The binder covers a largely helical face of 5-formyltetrahydrofolate cyclo-ligase from Fastidiosibacteraceae, where nonpolar and aromatic side chains lie among aspartates and glutamates. It is a 63-residue minibinder that meets this surface with two helices and their adjoining loops. Every structure and binding effect described here is a computational prediction, not a measurement.

The target sequence: MQITEKQVLPDYQEVTAALRKINALSEASEAHALLCALFTGGAEVRIEAWMDSLMAEPIEAGDVVAQGALKVLAEMYQVTKAQFLAQDMHFDLLLPDDEEKFYMRIDALAMWCQGFLSGLGLMEIDYTKGSVEVQEAIADLIDMSRLQYDDEVTGQEDEERAYMELVEYTKVAVLLIHSEFGLKRLYS

The starting binder: MKYTEEELQEIAEEKAEGYKEAFLTLNEAIGPVNGMDDDEVREDFEDRKDSIVAAYKFLDRNI

Structure prediction before any mutation:
């Protein structure tokens, strides 16, 4: 039977369900963003260290449901790692699909940025020594982490387009930080 | 609203130029991102500039 190499993140709801099964405190976007931040620093990211950071308590031996959830998280880890190691650095954010309500997608983007910034805080890197571009990128990520949207208003075309541009900017910001701090450490 | 519409437009346009410069800086550091060289990045930016400016306005209005 052909085993197809997976290059797509697990679906948002699948990751959400996995996190609930292990009683994680993080939302799906936060958990993915934390992992991305760890990779931006160029350090070897151990999957167990990342998974342990998501859990409030250790997984009990014989917990089949939790073990199944850990497999979903491991898939996310492997896809994310492959994306950061790829030559073209094709990188995706874990966000609700376009069929979900607009305010939920805005909230998830804000949570993604919050999780990423938290992960940067764990790195032993002085970002105030970074270039102007990195400092501006971090400032913009902080702004995006504060996004709020009225849940009674459906997104209009202009607002949907704005969301898409902010998602694309987030990718650029992450890769810029990675290029300045992660790639130098890996190949210097 | 903490800015007039004209002020918000000007600030958003400056931030959009910052976005372009960040993308070009990234290209220099790691090579063609999304398969675009610098000229393609600039052309893509001009094609999307209005929506990028609108995105910065949206961000300011919702934080």
């Amino acid at each position: 039977m052909q085993i197809t190499e997976k290059q797509v993140l697990p679906d948002y709801q699948e990751v959400t369900a996995a996190l609930r099964k292990i009683n994680a405190l993080s939302e799906a976007s936060e958990a993915h963003a934390l992992l991305c931040a760890l990779f931006t620093g160029g350090a070897e990211v151990r999957i167990e260290a990342w998974m342990d950071s998501l859990m409030a308590e250790p997984i009990e031996a014989g917990d089949v449901v939790a073990q199944g959830a850990l497999k979903v998280l491991a898939e996310m880890y492997q896809v994310t790692k492959a994306q950061f190691l790829a030559q073209d650095m094709h990188f995706d954010l874990l966000l609700p699909d376009d069929e979900e309500k607009f305010y939920m997608r805005i909230d998830a983007l804000a949570m993604w940025c919050q999780g990423f910034l938290s992960g940067l805080g764990l790195m032993e890197i002085d970002y105030t020594k970074g270039s102007v571009e990195v400092q501006e990128a971090i400032a913009d990520l902080i702004d995006m982490s504060r996004l709020q949207y009225d849940d009674e208003v459906t997104g209009q075309e202009d607002e949907e387009r704005a969301y898409m541009e902010l998602v694309e900017y987030t990718k650029v910001a992450v890769l810029l930080i990675h290029s300045e701090f992660g790639l130098k450490r890996l190949y210097s | 609203m903490k800015y007039t519409e004209e002020e918000l437009q000007e600030i958003a346009e400056e931030k959009a130029e910052g976005y372009k410069e960040a993308f070009l800086t990234l290209n220099e550091a790691i090579g063609p991102v999304n398969g675009m060289d610098d000229d393609e990045v600039r052309e893509d930016f001009e094609d999307r500039k209005d929506s990028i400016v609108a995105a910065y306005k949206f961000l300011d209005r919702n934080i």

At the start, the binder's first helix lies along the target's Tyr169, Val172 and Leu176. Its second helix crosses the target's Glu165 and Leu166 and ends near Leu147.

## Round 1: Position 63

We change isoleucine 63 to aspartate, and predicted affinity falls. Ile63, the binder's last residue, rests against the target's Asp143, Arg146 and Leu147. Aspartate gives up that packing and places a negative charge near Asp143, which probably repels it. A backbone hydrogen bond from binder Asn62 to target Gln148 also disappears, as does a salt bridge from binder Lys15 to target Asp140. We keep isoleucine.

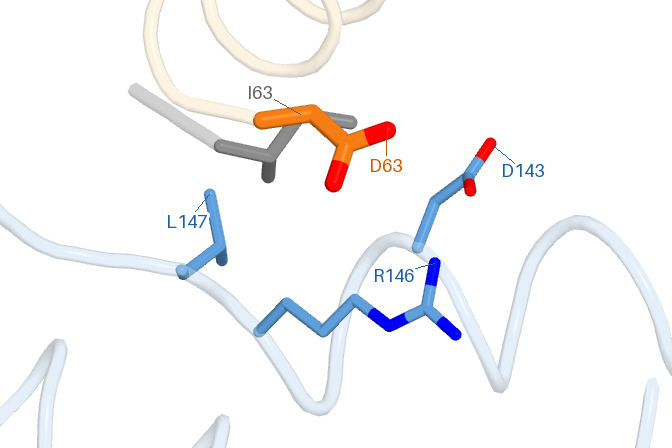
Isoleucine 63 (gray) to aspartate (orange), with the target's Asp143, Arg146 and Leu147 in blue. Throughout, dashed lines are the polar contacts of just the one model drawn; the text counts only contacts that most of the models share.

## Round 2: Position 26

With leucine 26 changed to serine, the design is predicted to bind far better. On the first helix, leucine leans against the target's Leu175 and Leu176, whereas serine hydrogen-bonds to the backbone of Leu176. The binder's Ile30 and Val33 now reach target Leu175, and its Asn34 forms a backbone hydrogen bond with target Asp88. The smaller side chain may let this stretch settle closer. We carry serine forward.

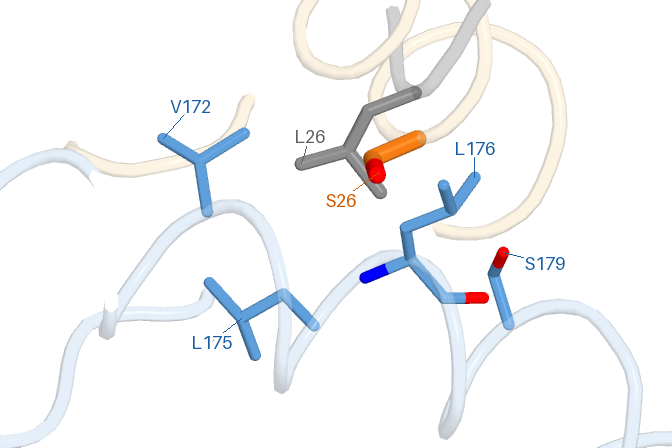
Leucine 26 to serine, beside the target's Val172, Leu175, Leu176 and Ser179.

## Round 3: Positions 15, 58 and 59

Changing lysine 15 to arginine, phenylalanine 58 to valine and leucine 59 to alanine is predicted to be very damaging. The variant cannot be placed reliably, so we have only the old contacts to consider. Lys15 pairs with target Asp140, Phe58 sits in a target pocket that includes Phe102, Ile106 and Tyr149, and Leu59 covers target Met144 and Leu147. Shrinking two neighboring hydrophobic residues is a plausible cause, though no change is isolated. None is kept.

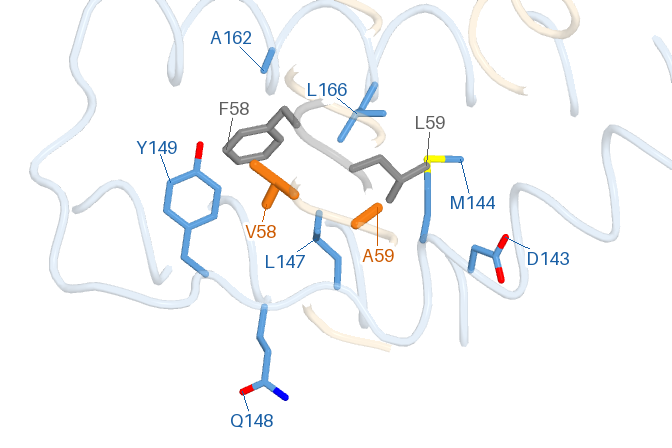
Phenylalanine 58 to valine and leucine 59 to alanine, with target residues including Met144, Leu147, Tyr149 and Leu166.

## Round 4: Positions 35, 52 and 63

Next come glycine 35 to serine, isoleucine 52 to alanine and isoleucine 63 to glutamate, and predicted binding is greatly reduced. Gly35 and Ile52 only graze the target, at Asp88 and Glu165 respectively. An acid at position 63 recalls the charge conflict with target Asp143, but the variant's placement is too uncertain to confirm this, and the other changes could affect the binder's own shape. We discard all three.

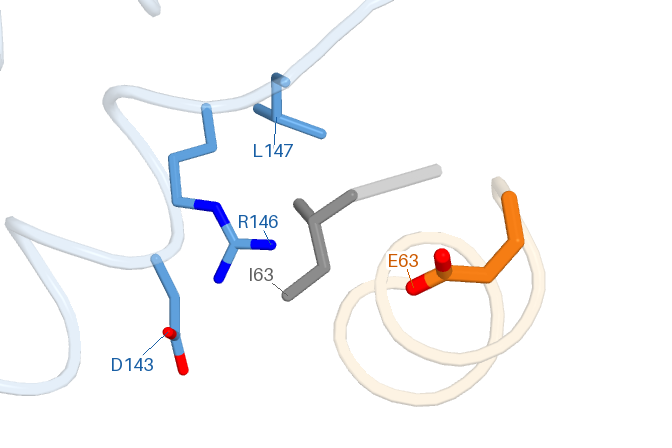
Isoleucine 63 to glutamate, laid onto the earlier design's pose, near the target's Asp143, Arg146 and Leu147.

## Round 5: Position 56

Changing tyrosine 56 to phenylalanine is expected to enhance affinity. Both rings reach from the second helix to the target's Tyr169, so this contact does not need the hydroxyl. Nearby, target Asp143 gains a salt bridge with binder Lys15, though it also ends up close to the like-charged binder Asp60. Phenylalanine may simply be easier to bury, with no hydroxyl to pull away from water. It joins Ser26 in the best design so far.

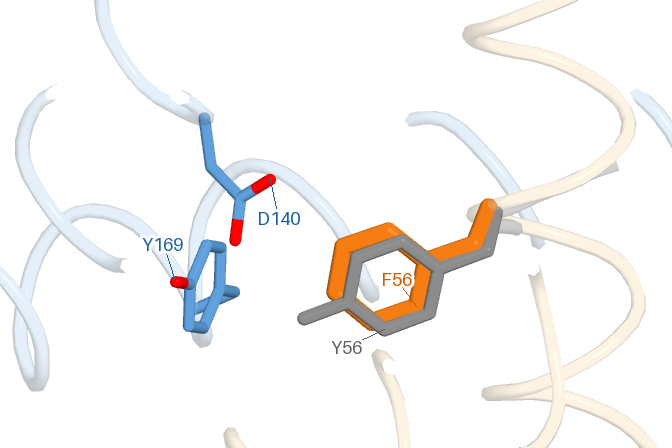
Tyrosine 56 to phenylalanine, with the target's Asp140 and Tyr169.

## Round 6: Positions 33, 56 and 59

We combine valine 33 to phenylalanine, phenylalanine 56 to tyrosine and leucine 59 to tryptophan, and predicted affinity falls sharply. Phe33 keeps the loop's contact with target Leu175, while Tyr56 hardly reaches target Tyr169. Trp59 retains leucine's partners and adds target Asp140, but its bulk may crowd the site. Because this round also undoes the previous gain, we cannot blame tryptophan alone. The best design so far stands.

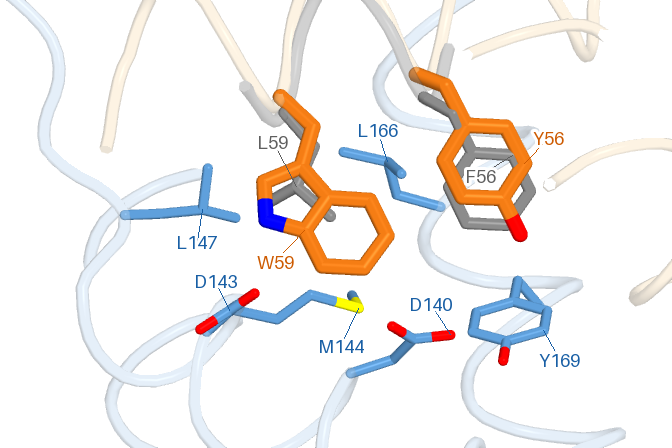
Leucine 59 to tryptophan and phenylalanine 56 to tyrosine, among target residues including Asp140, Met144, Leu147 and Tyr169.

## Round 7: Positions 22, 23 and 55

A variant carrying alanine 22 to arginine, phenylalanine 23 to glutamate and alanine 55 to lysine is predicted to bind far worse. Ala22 and Phe23 face the target's Val172, and Ala55 fits against its Ala162, Glu165 and Leu166. Long, charged side chains probably suit these mostly nonpolar spots poorly, and lysine may lack room. With no dependable model of the new complex, that remains an inference. We keep none of them.

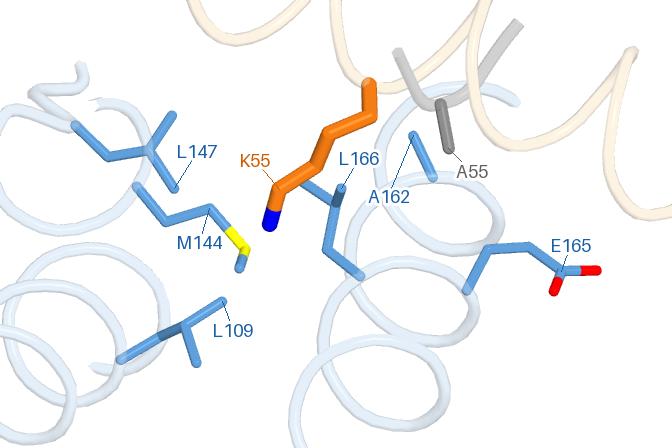
Alanine 55 to lysine, laid onto the earlier design's pose, with target residues including Ala162, Glu165 and Leu166.

## Round 8: Position 58

Changing phenylalanine 58 to lysine is expected to reduce affinity greatly. The ring contacts the target's Phe102, Ile106, Tyr149, Glu159, Ala162 and Leu166. Lysine keeps only Glu159 and Ala162 from that set, and forms salt bridges with target Asp158 and Glu159. Those charge pairs apparently cannot repay the loss of hydrophobic packing. Phenylalanine stays.

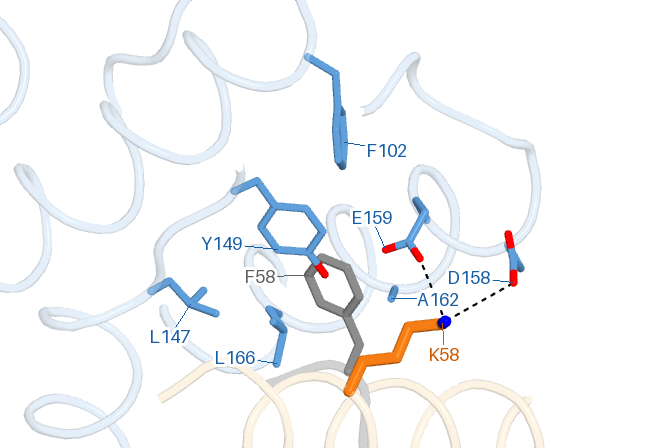
Phenylalanine 58 to lysine, with target residues including Phe102, Tyr149, Asp158 and Glu159.

## Round 9: Position 58 again

When we change phenylalanine 58 to isoleucine, predicted affinity again falls steeply. Isoleucine is nonpolar, yet it holds on to only the target's Ala162. Hydrophobicity alone therefore seems insufficient here. Taken with lysine, this suggests that the pocket needs the reach and broad, flat face of a ring, so we retain Phe58.

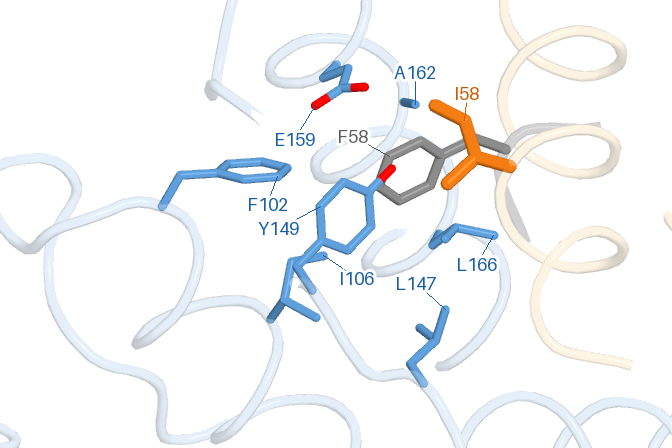
Phenylalanine 58 to isoleucine, with target residues including Phe102, Ile106, Tyr149 and Ala162.

## Round 10: Position 25

Changing threonine 25 to alanine leaves predicted binding essentially unchanged. Threonine, on the first helix, lies against the target's Leu176, and alanine only brushes it. That contact appears to contribute little. The best design so far keeps threonine.

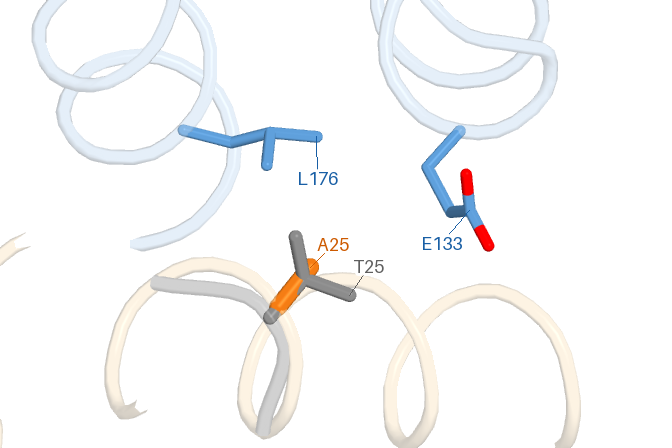
Threonine 25 to alanine, near the target's Glu133 and Leu176.

## Round 11: Position 19

Changing tyrosine 19 to phenylalanine is predicted to be tolerated, with no clear gain. The ring still meets the target's Tyr169 and Val172, and adds Glu168. Target Asp143 loses both its salt bridge to binder Lys15 and its closeness to binder Asp60, effects that may offset each other. The hydroxyl seems dispensable, but we stay with tyrosine.

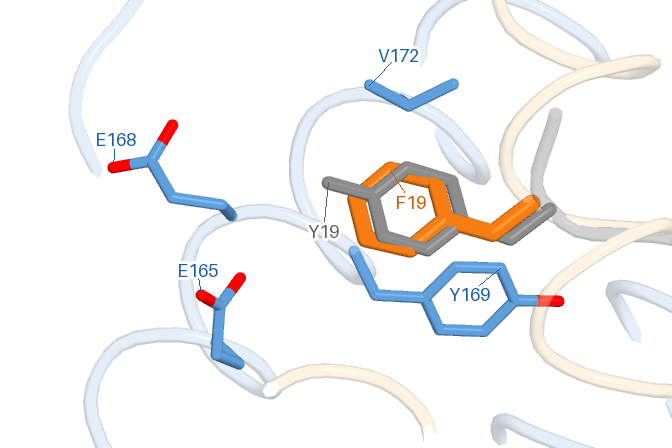
Tyrosine 19 to phenylalanine, with the target's Glu165, Glu168, Tyr169 and Val172.

## Round 12: Positions 25, 26 and 33

We change threonine 25 to alanine, serine 26 to leucine and valine 33 to tyrosine, and predicted affinity rises. Going into this round, Ser26 makes only glancing contact with the target. Leu26 lies against target Val172, Leu175 and Leu176, and Tyr33 extends the loop's reach from Leu175 to Val172. Ala25 stays at the margin, and binder Asn34 loses its hydrogen bond to target Asp88.

Fuller coverage of this nonpolar patch may explain the gain. Yet serine was strongly favored over leucine in round 2, so the preference at position 26 may depend on its neighbors, and the credit belongs to the combination. All three changes go forward.

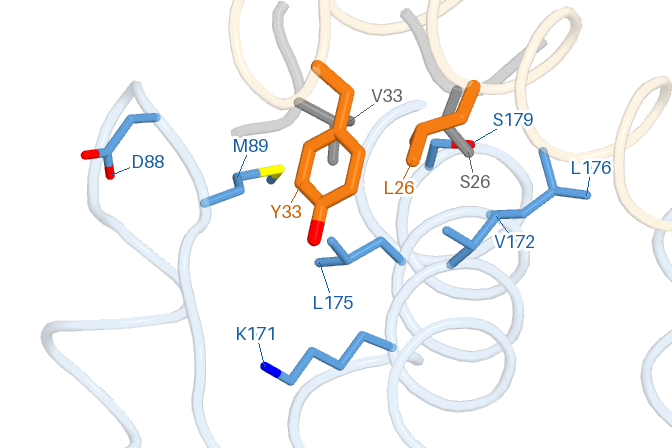
Serine 26 to leucine and valine 33 to tyrosine, with target residues including Val172, Leu175 and Leu176.

## Round 13: Position 23

With phenylalanine 23 changed to alanine, predicted affinity holds about level. Most of this residue's contact with the target's Val172 vanishes, while binder Ser51 picks up packing against target Glu165. Unlike Phe58, this ring seems to carry little of the interface. We do not adopt the change.

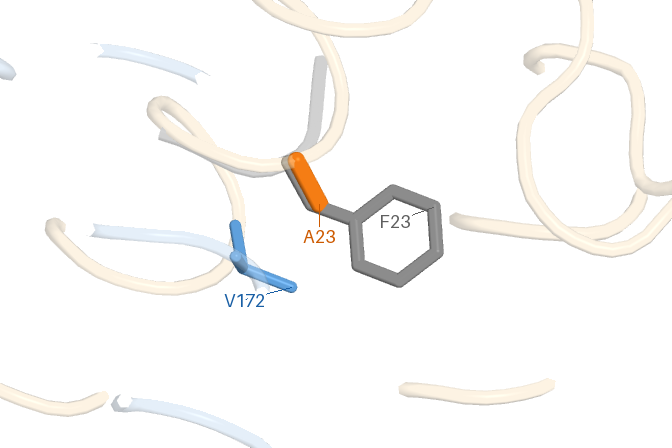
Phenylalanine 23 to alanine, beside the target's Val172.

## Round 14: Position 23 again

Changing phenylalanine 23 to arginine also makes little difference to predicted binding. Arginine maintains the contact with target Val172, presumably through its hydrocarbon stem, leaving its charge in water. Binder Tyr33 slips away from Val172, while binder Ala25 gains contact with target Glu133. The position looks permissive, and phenylalanine remains.

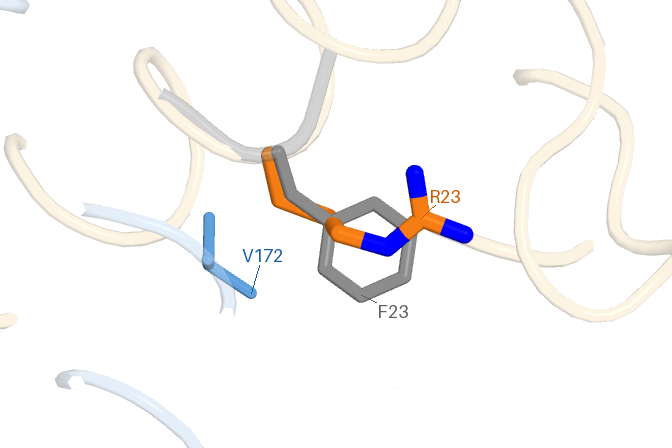
Phenylalanine 23 to arginine, beside the target's Val172.

## Round 15: Position 26

The change of leucine 26 to lysine is predicted to be damaging. Lysine still reaches the target's Leu175 and Leu176, but neither it nor binder Tyr33 holds target Val172. Since serine fared well here earlier, polarity alone is an unlikely explanation. More probably, a long, charged side chain fits this nonpolar patch poorly. We keep leucine.

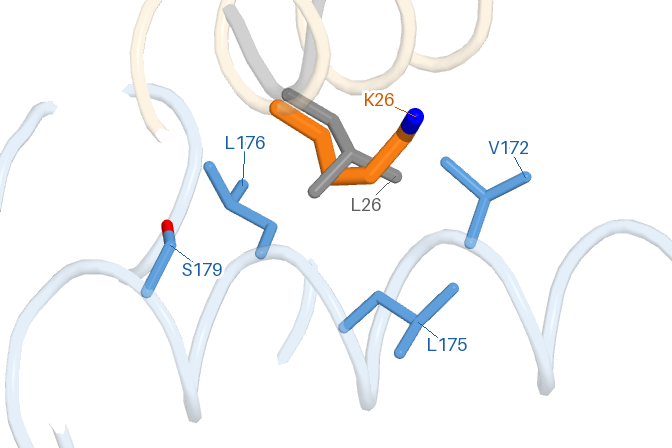
Leucine 26 to lysine, with the target's Val172, Leu175, Leu176 and Ser179.

## Round 16: Position 48

We change arginine 48 to histidine, and predicted binding is about the same. Arginine, on the second helix, forms a salt bridge with the target's Glu165, whereas histidine finds no lasting partner on the target. The bridge may be worth little because water competes for both charges. Arginine stays.

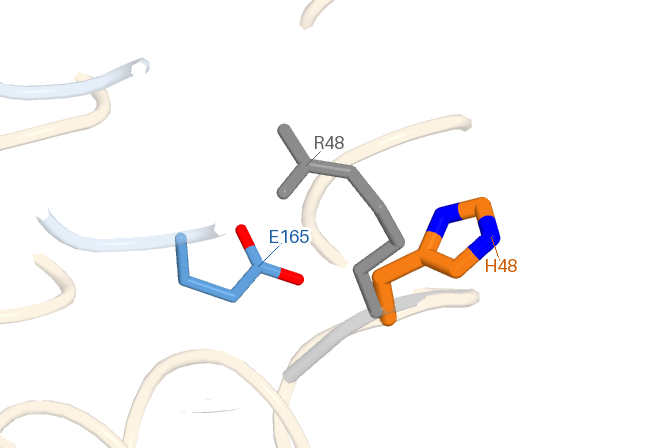
Arginine 48 to histidine, near the target's Glu165.

The best design overall comes from round 12 and is predicted to bind far better than the start. Its net changes are threonine 25 to alanine, valine 33 to tyrosine and tyrosine 56 to phenylalanine.

Its sequence: MKYTEEELQEIAEEKAEGYKEAFLALNEAIGPYNGMDDDEVREDFEDRKDSIVAAFKFLDRNI

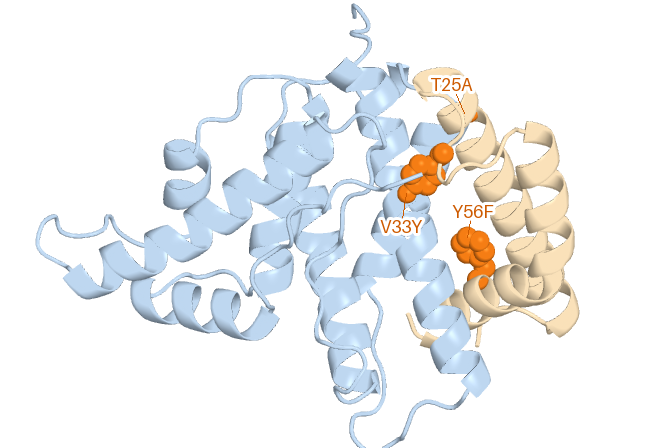
The whole final complex, with the target in pale blue, the binder in pale orange and the side chains that differ from the start as orange spheres.

So what does this target want from a binder? The predictions most clearly favor phenylalanine at position 58, reaching the target's Phe102, Ile106 and Tyr149. They also favor phenylalanine over tyrosine at 56, and nonpolar isoleucine at 63. Alanine at 55 and leucine at 59 look worth keeping, although that evidence comes only from combined changes. Over the target's Val172, Leu175 and Leu176, the favored arrangement is binder Leu26 together with Ala25 and Tyr33, while serine is preferred at 26 in the starting background.

There is more predicted freedom at binder positions 23, 25 and 48, and either phenylalanine or tyrosine serves at 19. The predictions argue against an acid at 63 beside the target's Asp143, against lysine at 26, and against giving up the ring at 58, even in exchange for salt bridges.